Q: What is the target, and where does the binder sit?

A: It is chymotrypsin inhibitor-2, a small protease inhibitor from Pooideae grasses. The binder, a nanobody, covers a strand and the neighbouring helix and loops.

Q: The target sequence is: MSSVKKKPEGGNTDAAHHHSQKTEWPELVGKSVEEARKVILQDKPEARIIVLPLGTIVTMEYRIDRVRLFVDRLNTIAQVPRVG

The starting nanobody, numbered sequentially rather than by an antibody scheme, is: QVQLQESGGGLVQAGGSLRLSCAASGGTFRIYTMGWFRQAPGKEREFVAASQWVIDETYYADSVRGRFTISRDNAKNTVYLEMNSLKPEDTAVYYCAADSEGGYFPSNPEDYSFWGQGTQVTVSS

Computed backbone of the complex, before any changes:
Amino acid sequence: MSSVKKKPEGGNTDAAHHHSQKTEWPELVGKSVEEARKVILQDKPEARIIVLPLGTIVTMEYRIDRVRLFVDRLNTIAQVPRVG
Amino acid sequence: QVQLQESGGGLVQAGGSLRLSCAASGGTFRIYTMGWFRQAPGKEREFVAASQWVIDETYYADSVRGRFTISRDNAKNTVYLEMNSLKPEDTAVYYCAADSEGGYFPSNPEDYSFWGQGTQVTVSS
């Protein structure tokens, strides 16, 4: 079953003062990817969101714009999203 | 190294249909997204459609929504683009792209590590 993706909603008009210091979203564990995307982009409009299966081995390189979302088999956020 | 091979391009009259295919081969990389971009003469490459395989979602540019359908064959690492109700403005070179990093907004060409050579689609009026 396919779904049509919408363009991201624009961020807060205070994008120049966005929450660049927020690097973790523990509140998103248990949420859907789409819900997580909305919250993360509101806090960090430049975020590059990556979706991976839980347990995927990743490198330790740090990317200040990247937020990885690890999802379980129900496509639910299973690990605290973090910048990096 | 992953190689992407497009096929199915050609000349078609406005209102007609074409089916593009893109097969990935030559590697053991996990492919999380496959998609299509296009570039018309004198224009920037633009996003057309993508299939995100981690959460089984599809994406379409607004200009093709309702007319194009992306689908995949997991066993063959192949993605298809069914193009219906074609218009002259769909004329472009169509490029297949694949991402092994899991990008959620698959419309960003920077998220794709592998690119095909392109196939010409020409829609005559």

How do they meet?

A: The nanobody's CDR3 runs along the target strand from Arg48 to Pro53 and reaches helix residues Val33, Glu34 and Arg37, while CDR1 and CDR2 lie around target Leu52, Pro53 and Asn75. All structures and outcomes here are computed predictions about the interface, not measurements.

Q: The first trial changes CDR2 valine 54 to histidine and isoleucine 55 to glutamine. Val54 rests on target Val51, Leu52 and Pro53, and Ile55 on target Val33 and Asn75. What happens?

A: The modelled interface deteriorates sharply, with no reliable placement of the nanobody. Losing hydrophobic packing may be responsible, but this pair cannot show which substitution matters.

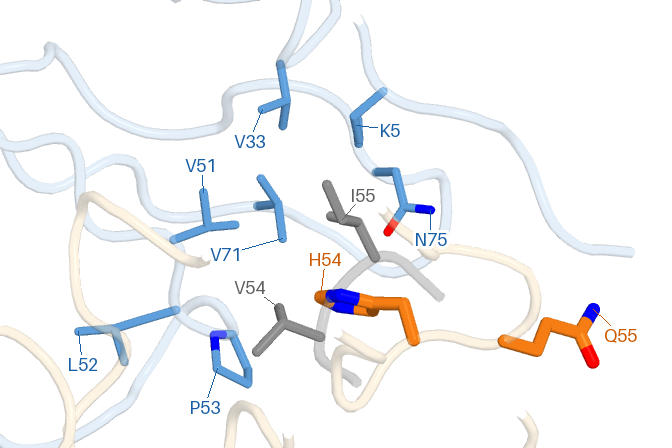
Valine 54 to histidine and isoleucine 55 to glutamine, overlaid on the baseline pose near target Val33, Val51 and Asn75, with old side chains gray, new ones orange and target residues blue. Throughout, dashed lines are the polar contacts of just the one model drawn; the discussion ignores those that don't recur across predictions.

Q: What about valine 54 to histidine alone, against target Val51, Leu52 and Pro53?

A: It is inferior by the score, and its pose is uncertain. A larger, polar ring probably fits this nonpolar patch less well than valine.

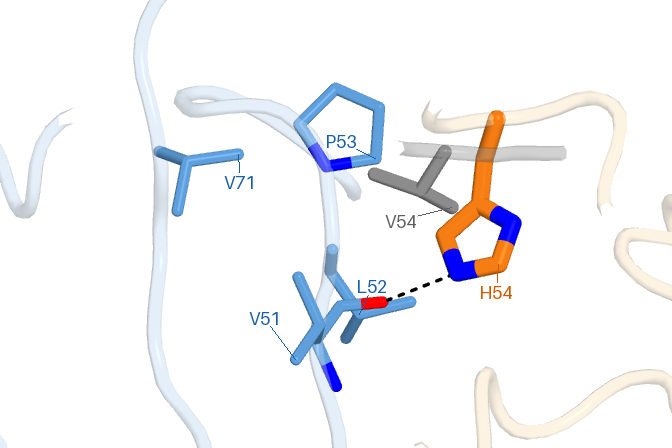
Valine 54 to histidine beside target Val51, Leu52 and Pro53.

Q: And isoleucine 55 to glutamine alone, at the contact with target Val33 and Asn75?

A: This is expected to be a much weaker binder, again without a dependable pose. The starting design seems to rely on isoleucine's packing.

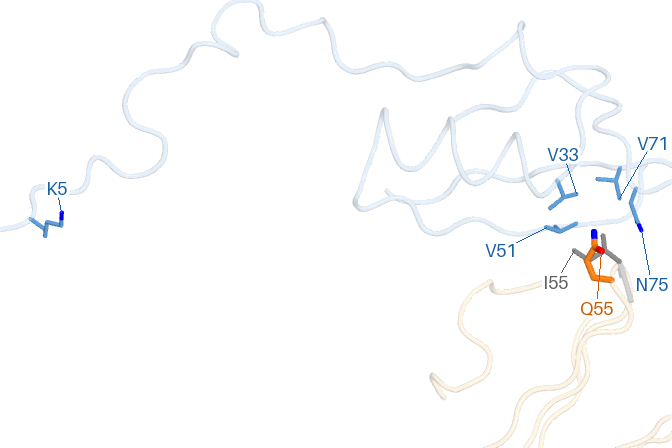
Isoleucine 55 to glutamine near target Val33 and Asn75.

Q: CDR3 Gly102 makes a backbone hydrogen bond with target Val51. How does glycine 102 to aspartate fare?

A: The modelled interface deteriorates greatly, and no clear binding mode emerges. Backbones this close probably leave little room for a side chain, especially a charged one.

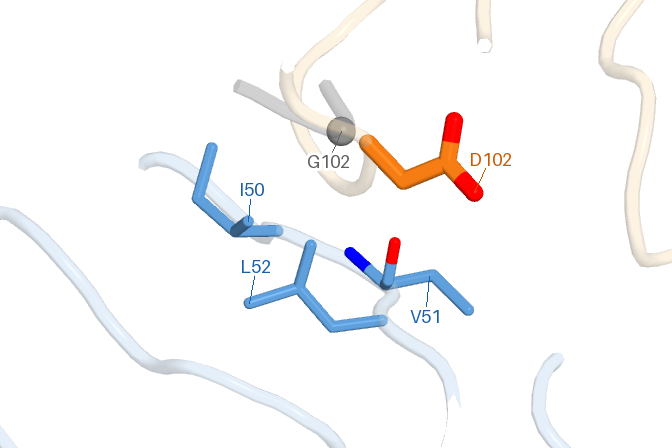
Glycine 102 to aspartate, overlaid on the baseline pose by target Ile50, Val51 and Leu52.

Q: Next is valine 54 to tryptophan, on the target's Val51, Leu52 and Pro53 patch.

A: It is far inferior by the score and cannot be placed with confidence. Tryptophan is hydrophobic, so bulk is the likelier problem, which would also fit the histidine result.

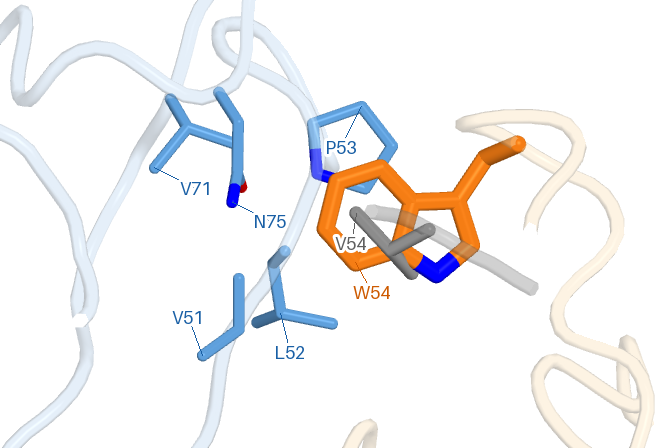
Valine 54 to tryptophan beside target Val51, Leu52 and Pro53.

Q: CDR2 Thr58 has no consistent contact with the target. What does threonine 58 to aspartate do?

A: The modelled interface is essentially unchanged. Aspartate finds no lasting partner either, and the starting design remains the baseline.

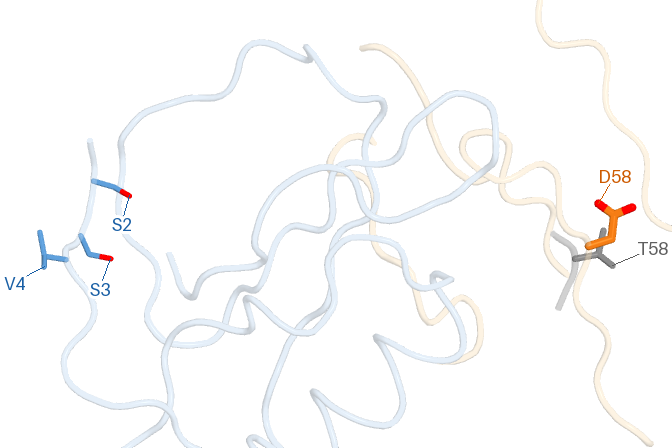
Threonine 58 to aspartate with target Ser2, Ser3 and Val4.

Q: Now glutamate 57 to leucine comes with tyrosine 104 to tryptophan. Glu57 in CDR2 has no regular target contact. Tyr104 in CDR3 lies against target Val33, Arg37, Ile49 and Val51, hydrogen bonds to Glu34, and pairs its backbone with Ile49.

A: The prediction is a much weaker binder with no settled pose. Tryptophan lacks tyrosine's hydroxyl and may be too wide for the space between helix and strand, though Leu57 could contribute.

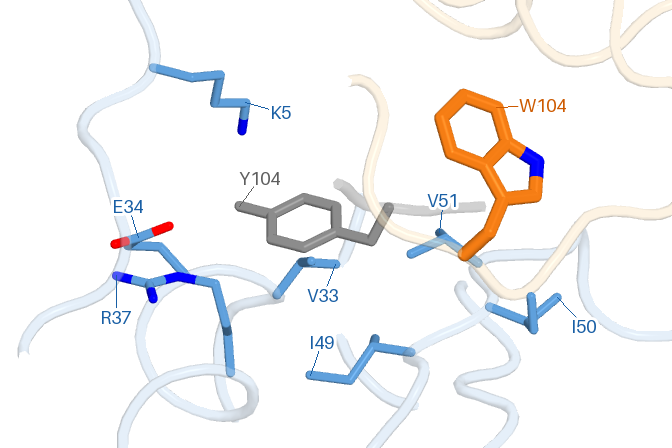
Tyrosine 104 to tryptophan, overlaid on the baseline pose among target Val33, Glu34, Arg37 and Ile49.

Q: What about glutamate 101 to serine with tyrosine 104 to arginine? Glu101 in CDR3 only grazes target Ile50 and Leu52, while Tyr104 spans the target's helix and strand.

A: The modelled interface deteriorates severely, leaving the pose unresolved. Arginine would remove aromatic packing and bring positive charge near target Arg37, but its effect is not separable from the serine's.

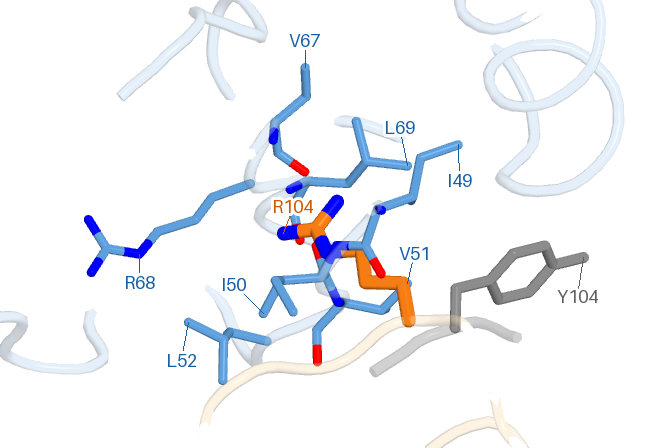
Tyrosine 104 to arginine, overlaid on the baseline pose with target Ile49, Ile50 and Val51.

Q: CDR3 Gly103 lightly brushes target Ile49 and Ile50. What follows from glycine 103 to valine?

A: The modelled interface improves, and this becomes the baseline. Val103 packs against target Ile50, while the nanobody's Glu101 gains contact with Ile50 and salt bridges to target Arg48 and Arg66. Valine's branched side chain suits an extended backbone, so it probably steadies the loop as well as covering hydrophobic surface.

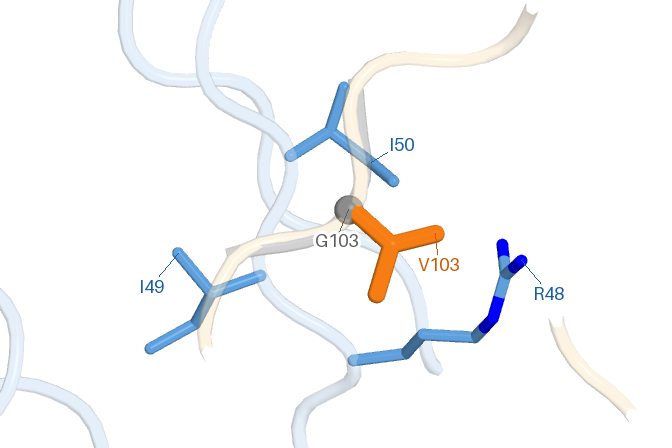
Glycine 103 to valine beside target Arg48, Ile49 and Ile50.

Q: With Glu101 engaging target Arg48, Arg66 and Ile50, how does glutamate 101 to threonine compare?

A: It is expected to be a weaker binder. Thr101 only skims target Arg48, Ile50 and Leu52, and the salt bridges disappear. These arginines appear to favor a longer, negatively charged partner.

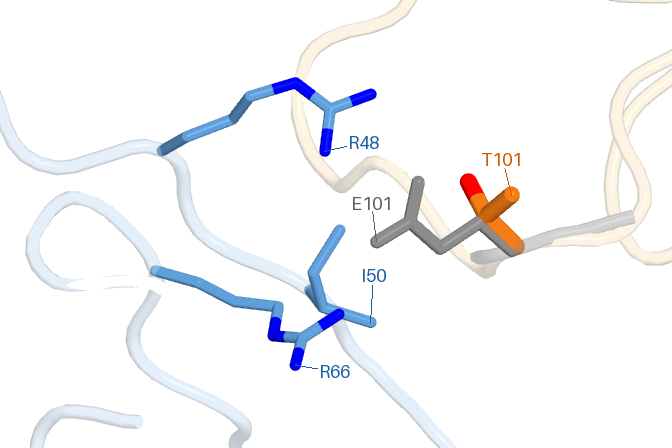
Glutamate 101 to threonine near target Arg48, Ile50 and Arg66.

Q: Next come isoleucine 55 to glutamine and asparagine 108 to lysine. Ile55 packs against target Val33 and Asn75, with a backbone hydrogen bond to Asn75. Asn108 in CDR3 has no persistent target contact.

A: The pair is far superior by the score and joins Val103 in the baseline. Gln55 scarcely meets target Asn75, and Lys108 has no stable partner. However, the nanobody's Trp53 now packs on target Val51 and Leu52 and hydrogen bonds to the Val51 backbone. Its Val54 loses target Leu52 and Pro53, and its Asp111 loses a salt bridge to target Arg48.

CDR2 appears to rearrange to use Trp53. Since glutamine scored poorly in the starting design, Val103, Lys108 or both presumably change its effect.

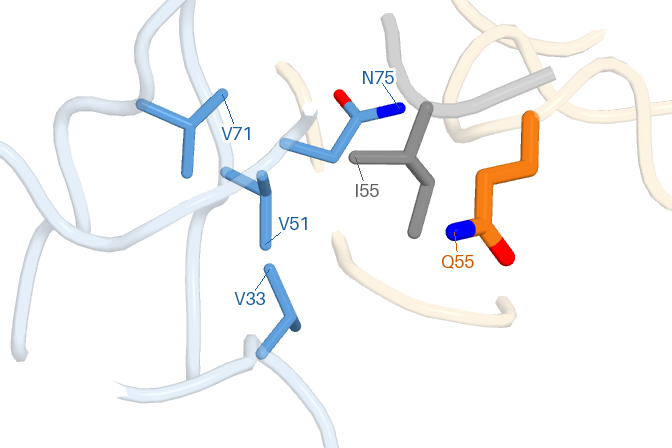
Isoleucine 55 to glutamine near target Val33, Val51, Val71 and Asn75.

Q: What about glutamine 55 to asparagine with glutamate 101 to phenylalanine? Gln55 just reaches target Asn75, and Glu101 forms a salt bridge with target Arg48.

A: The modelled interface deteriorates heavily, with no trustworthy pose. Phenylalanine cannot form that salt bridge, consistent with the threonine result, although the shorter Asn55 may also matter.

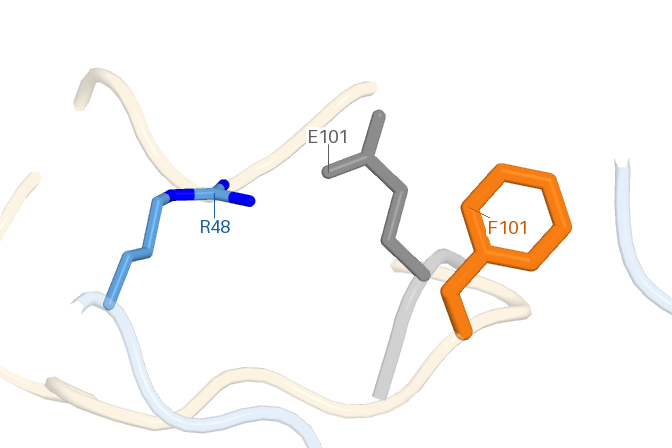
Glutamate 101 to phenylalanine, overlaid on the baseline pose beside target Arg48.

Q: And glutamine 55 to isoleucine, replacing the light touch on target Asn75 with the original side chain?

A: That is inferior by the score. Ile55 regains target Val33 and Asn75, and the nanobody's Val54 returns to target Leu52 and Pro53, but its Trp53 loses the packing and hydrogen bond it had gained. This isolates Gln55 as helpful in this background, apparently by letting Trp53 engage.

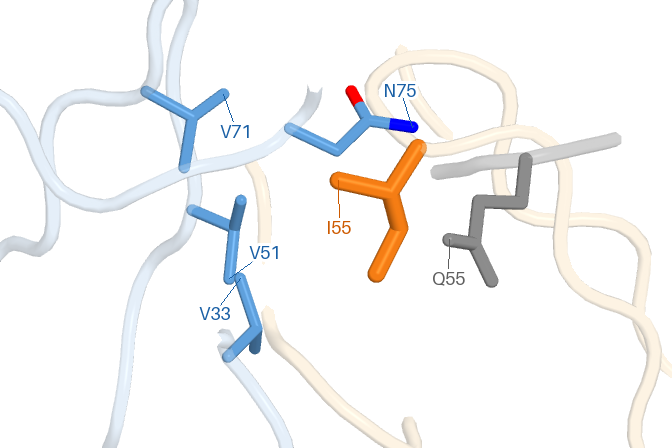
Glutamine 55 to isoleucine near target Val33, Val51 and Asn75.

Q: Now glycine 102 to serine accompanies tyrosine 104 to arginine. Gly102 hydrogen bonds to the target's Val51 backbone, and Tyr104 contacts target Val33, Glu34, Arg37, Ile49 and Val51.

A: A much weaker binder is expected, and its placement is uncertain. Crowding at 102 or losing the aromatic ring at 104 could each explain it.

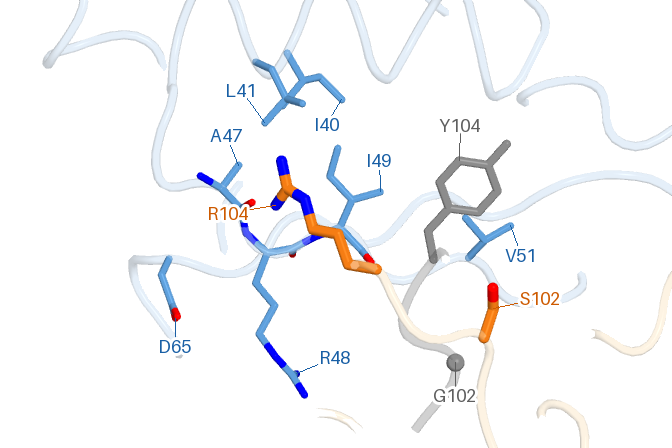
Glycine 102 to serine and tyrosine 104 to arginine, overlaid on the baseline pose with target Leu41, Arg48, Ile49 and Val51.

Q: How about glutamate 57 to arginine with valine 103 to glycine? Glu57 makes no sustained contact, and Val103 sits against target Ile50.

A: This is far inferior by the score, without a convincing pose. Glycine gives up the packing that helped earlier, a plausible cause, though Arg57 is not tested separately.

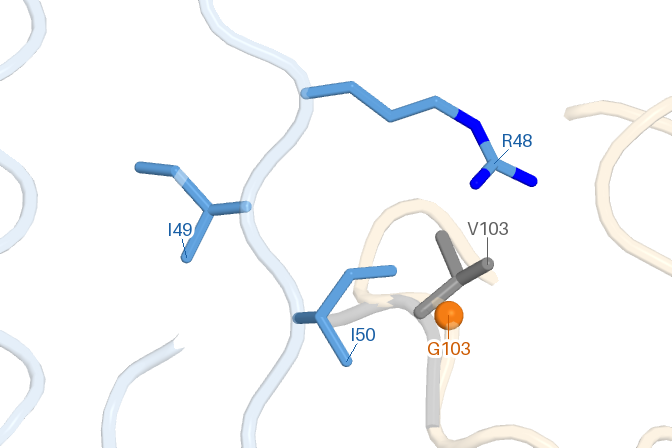
Valine 103 to glycine, overlaid on the baseline pose beside target Ile49 and Ile50.

Q: What does glutamine 55 to leucine do, where Gln55 faintly contacts target Asn75?

A: The modelled interface deteriorates. Leu55 packs against target Val33, Val51 and Asn75, and the nanobody's Val54 regains target Leu52 and Pro53, but its Trp53 loses its hold on target Val51 and Leu52. As with isoleucine, hydrophobic packing here seems to compete with a better arrangement of the loop.

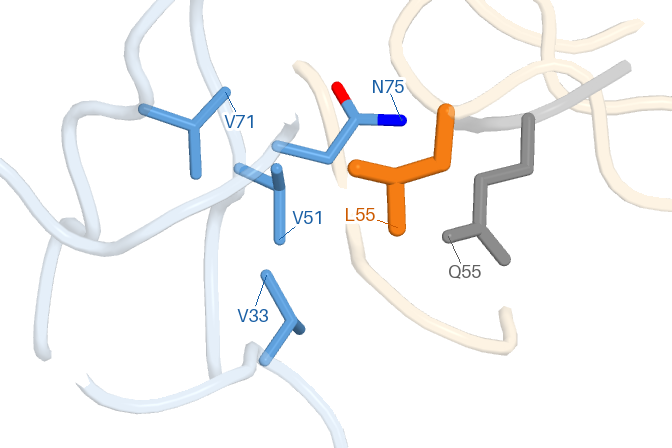
Glutamine 55 to leucine near target Val33, Val51 and Asn75.

Q: Which design is best overall?

A: The one carrying glycine 103 to valine, isoleucine 55 to glutamine and asparagine 108 to lysine. It is expected to be a much stronger binder than the start, and its interface is confidently predicted.

Its sequence is: QVQLQESGGGLVQAGGSLRLSCAASGGTFRIYTMGWFRQAPGKEREFVAASQWVQDETYYADSVRGRFTISRDNAKNTVYLEMNSLKPEDTAVYYCAADSEGVYFPSKPEDYSFWGQGTQVTVSS

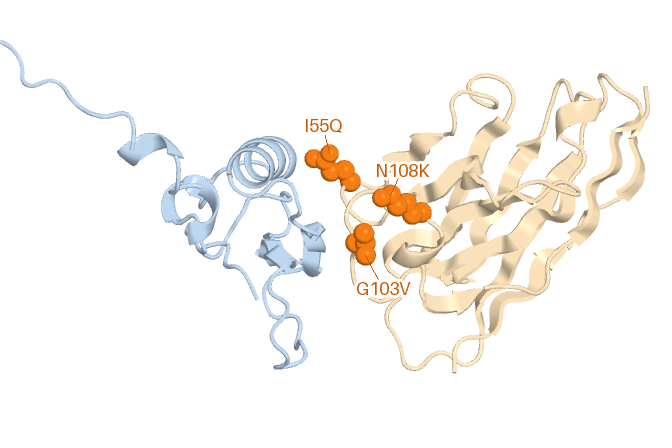
The final complex, with the target pale blue, the nanobody pale orange and side chains that differ from the start as orange spheres.

Q: What does this target want from a binder?

A: The predictions favor a CDR3 paired with the target's strand: acidic Glu101 facing target Arg48, Gly102 close against Val51, branched Val103 on Ile50, and aromatic Tyr104 between Ile49 and the helix, hydrogen bonded to Glu34. Tyr104 is only replaced alongside other substitutions, so its importance is inferred.

In CDR2, they favor compact Val54 and a Trp53 that lies on target Val51, Leu52, Pro53 and Val71. With Val103 and Lys108 present, glutamine at 55 supports that arrangement, though Lys108's own contribution is unresolved. They disfavor rings at 54, side chains at 102, loss of charge at 101 and, in this background, isoleucine or leucine at 55.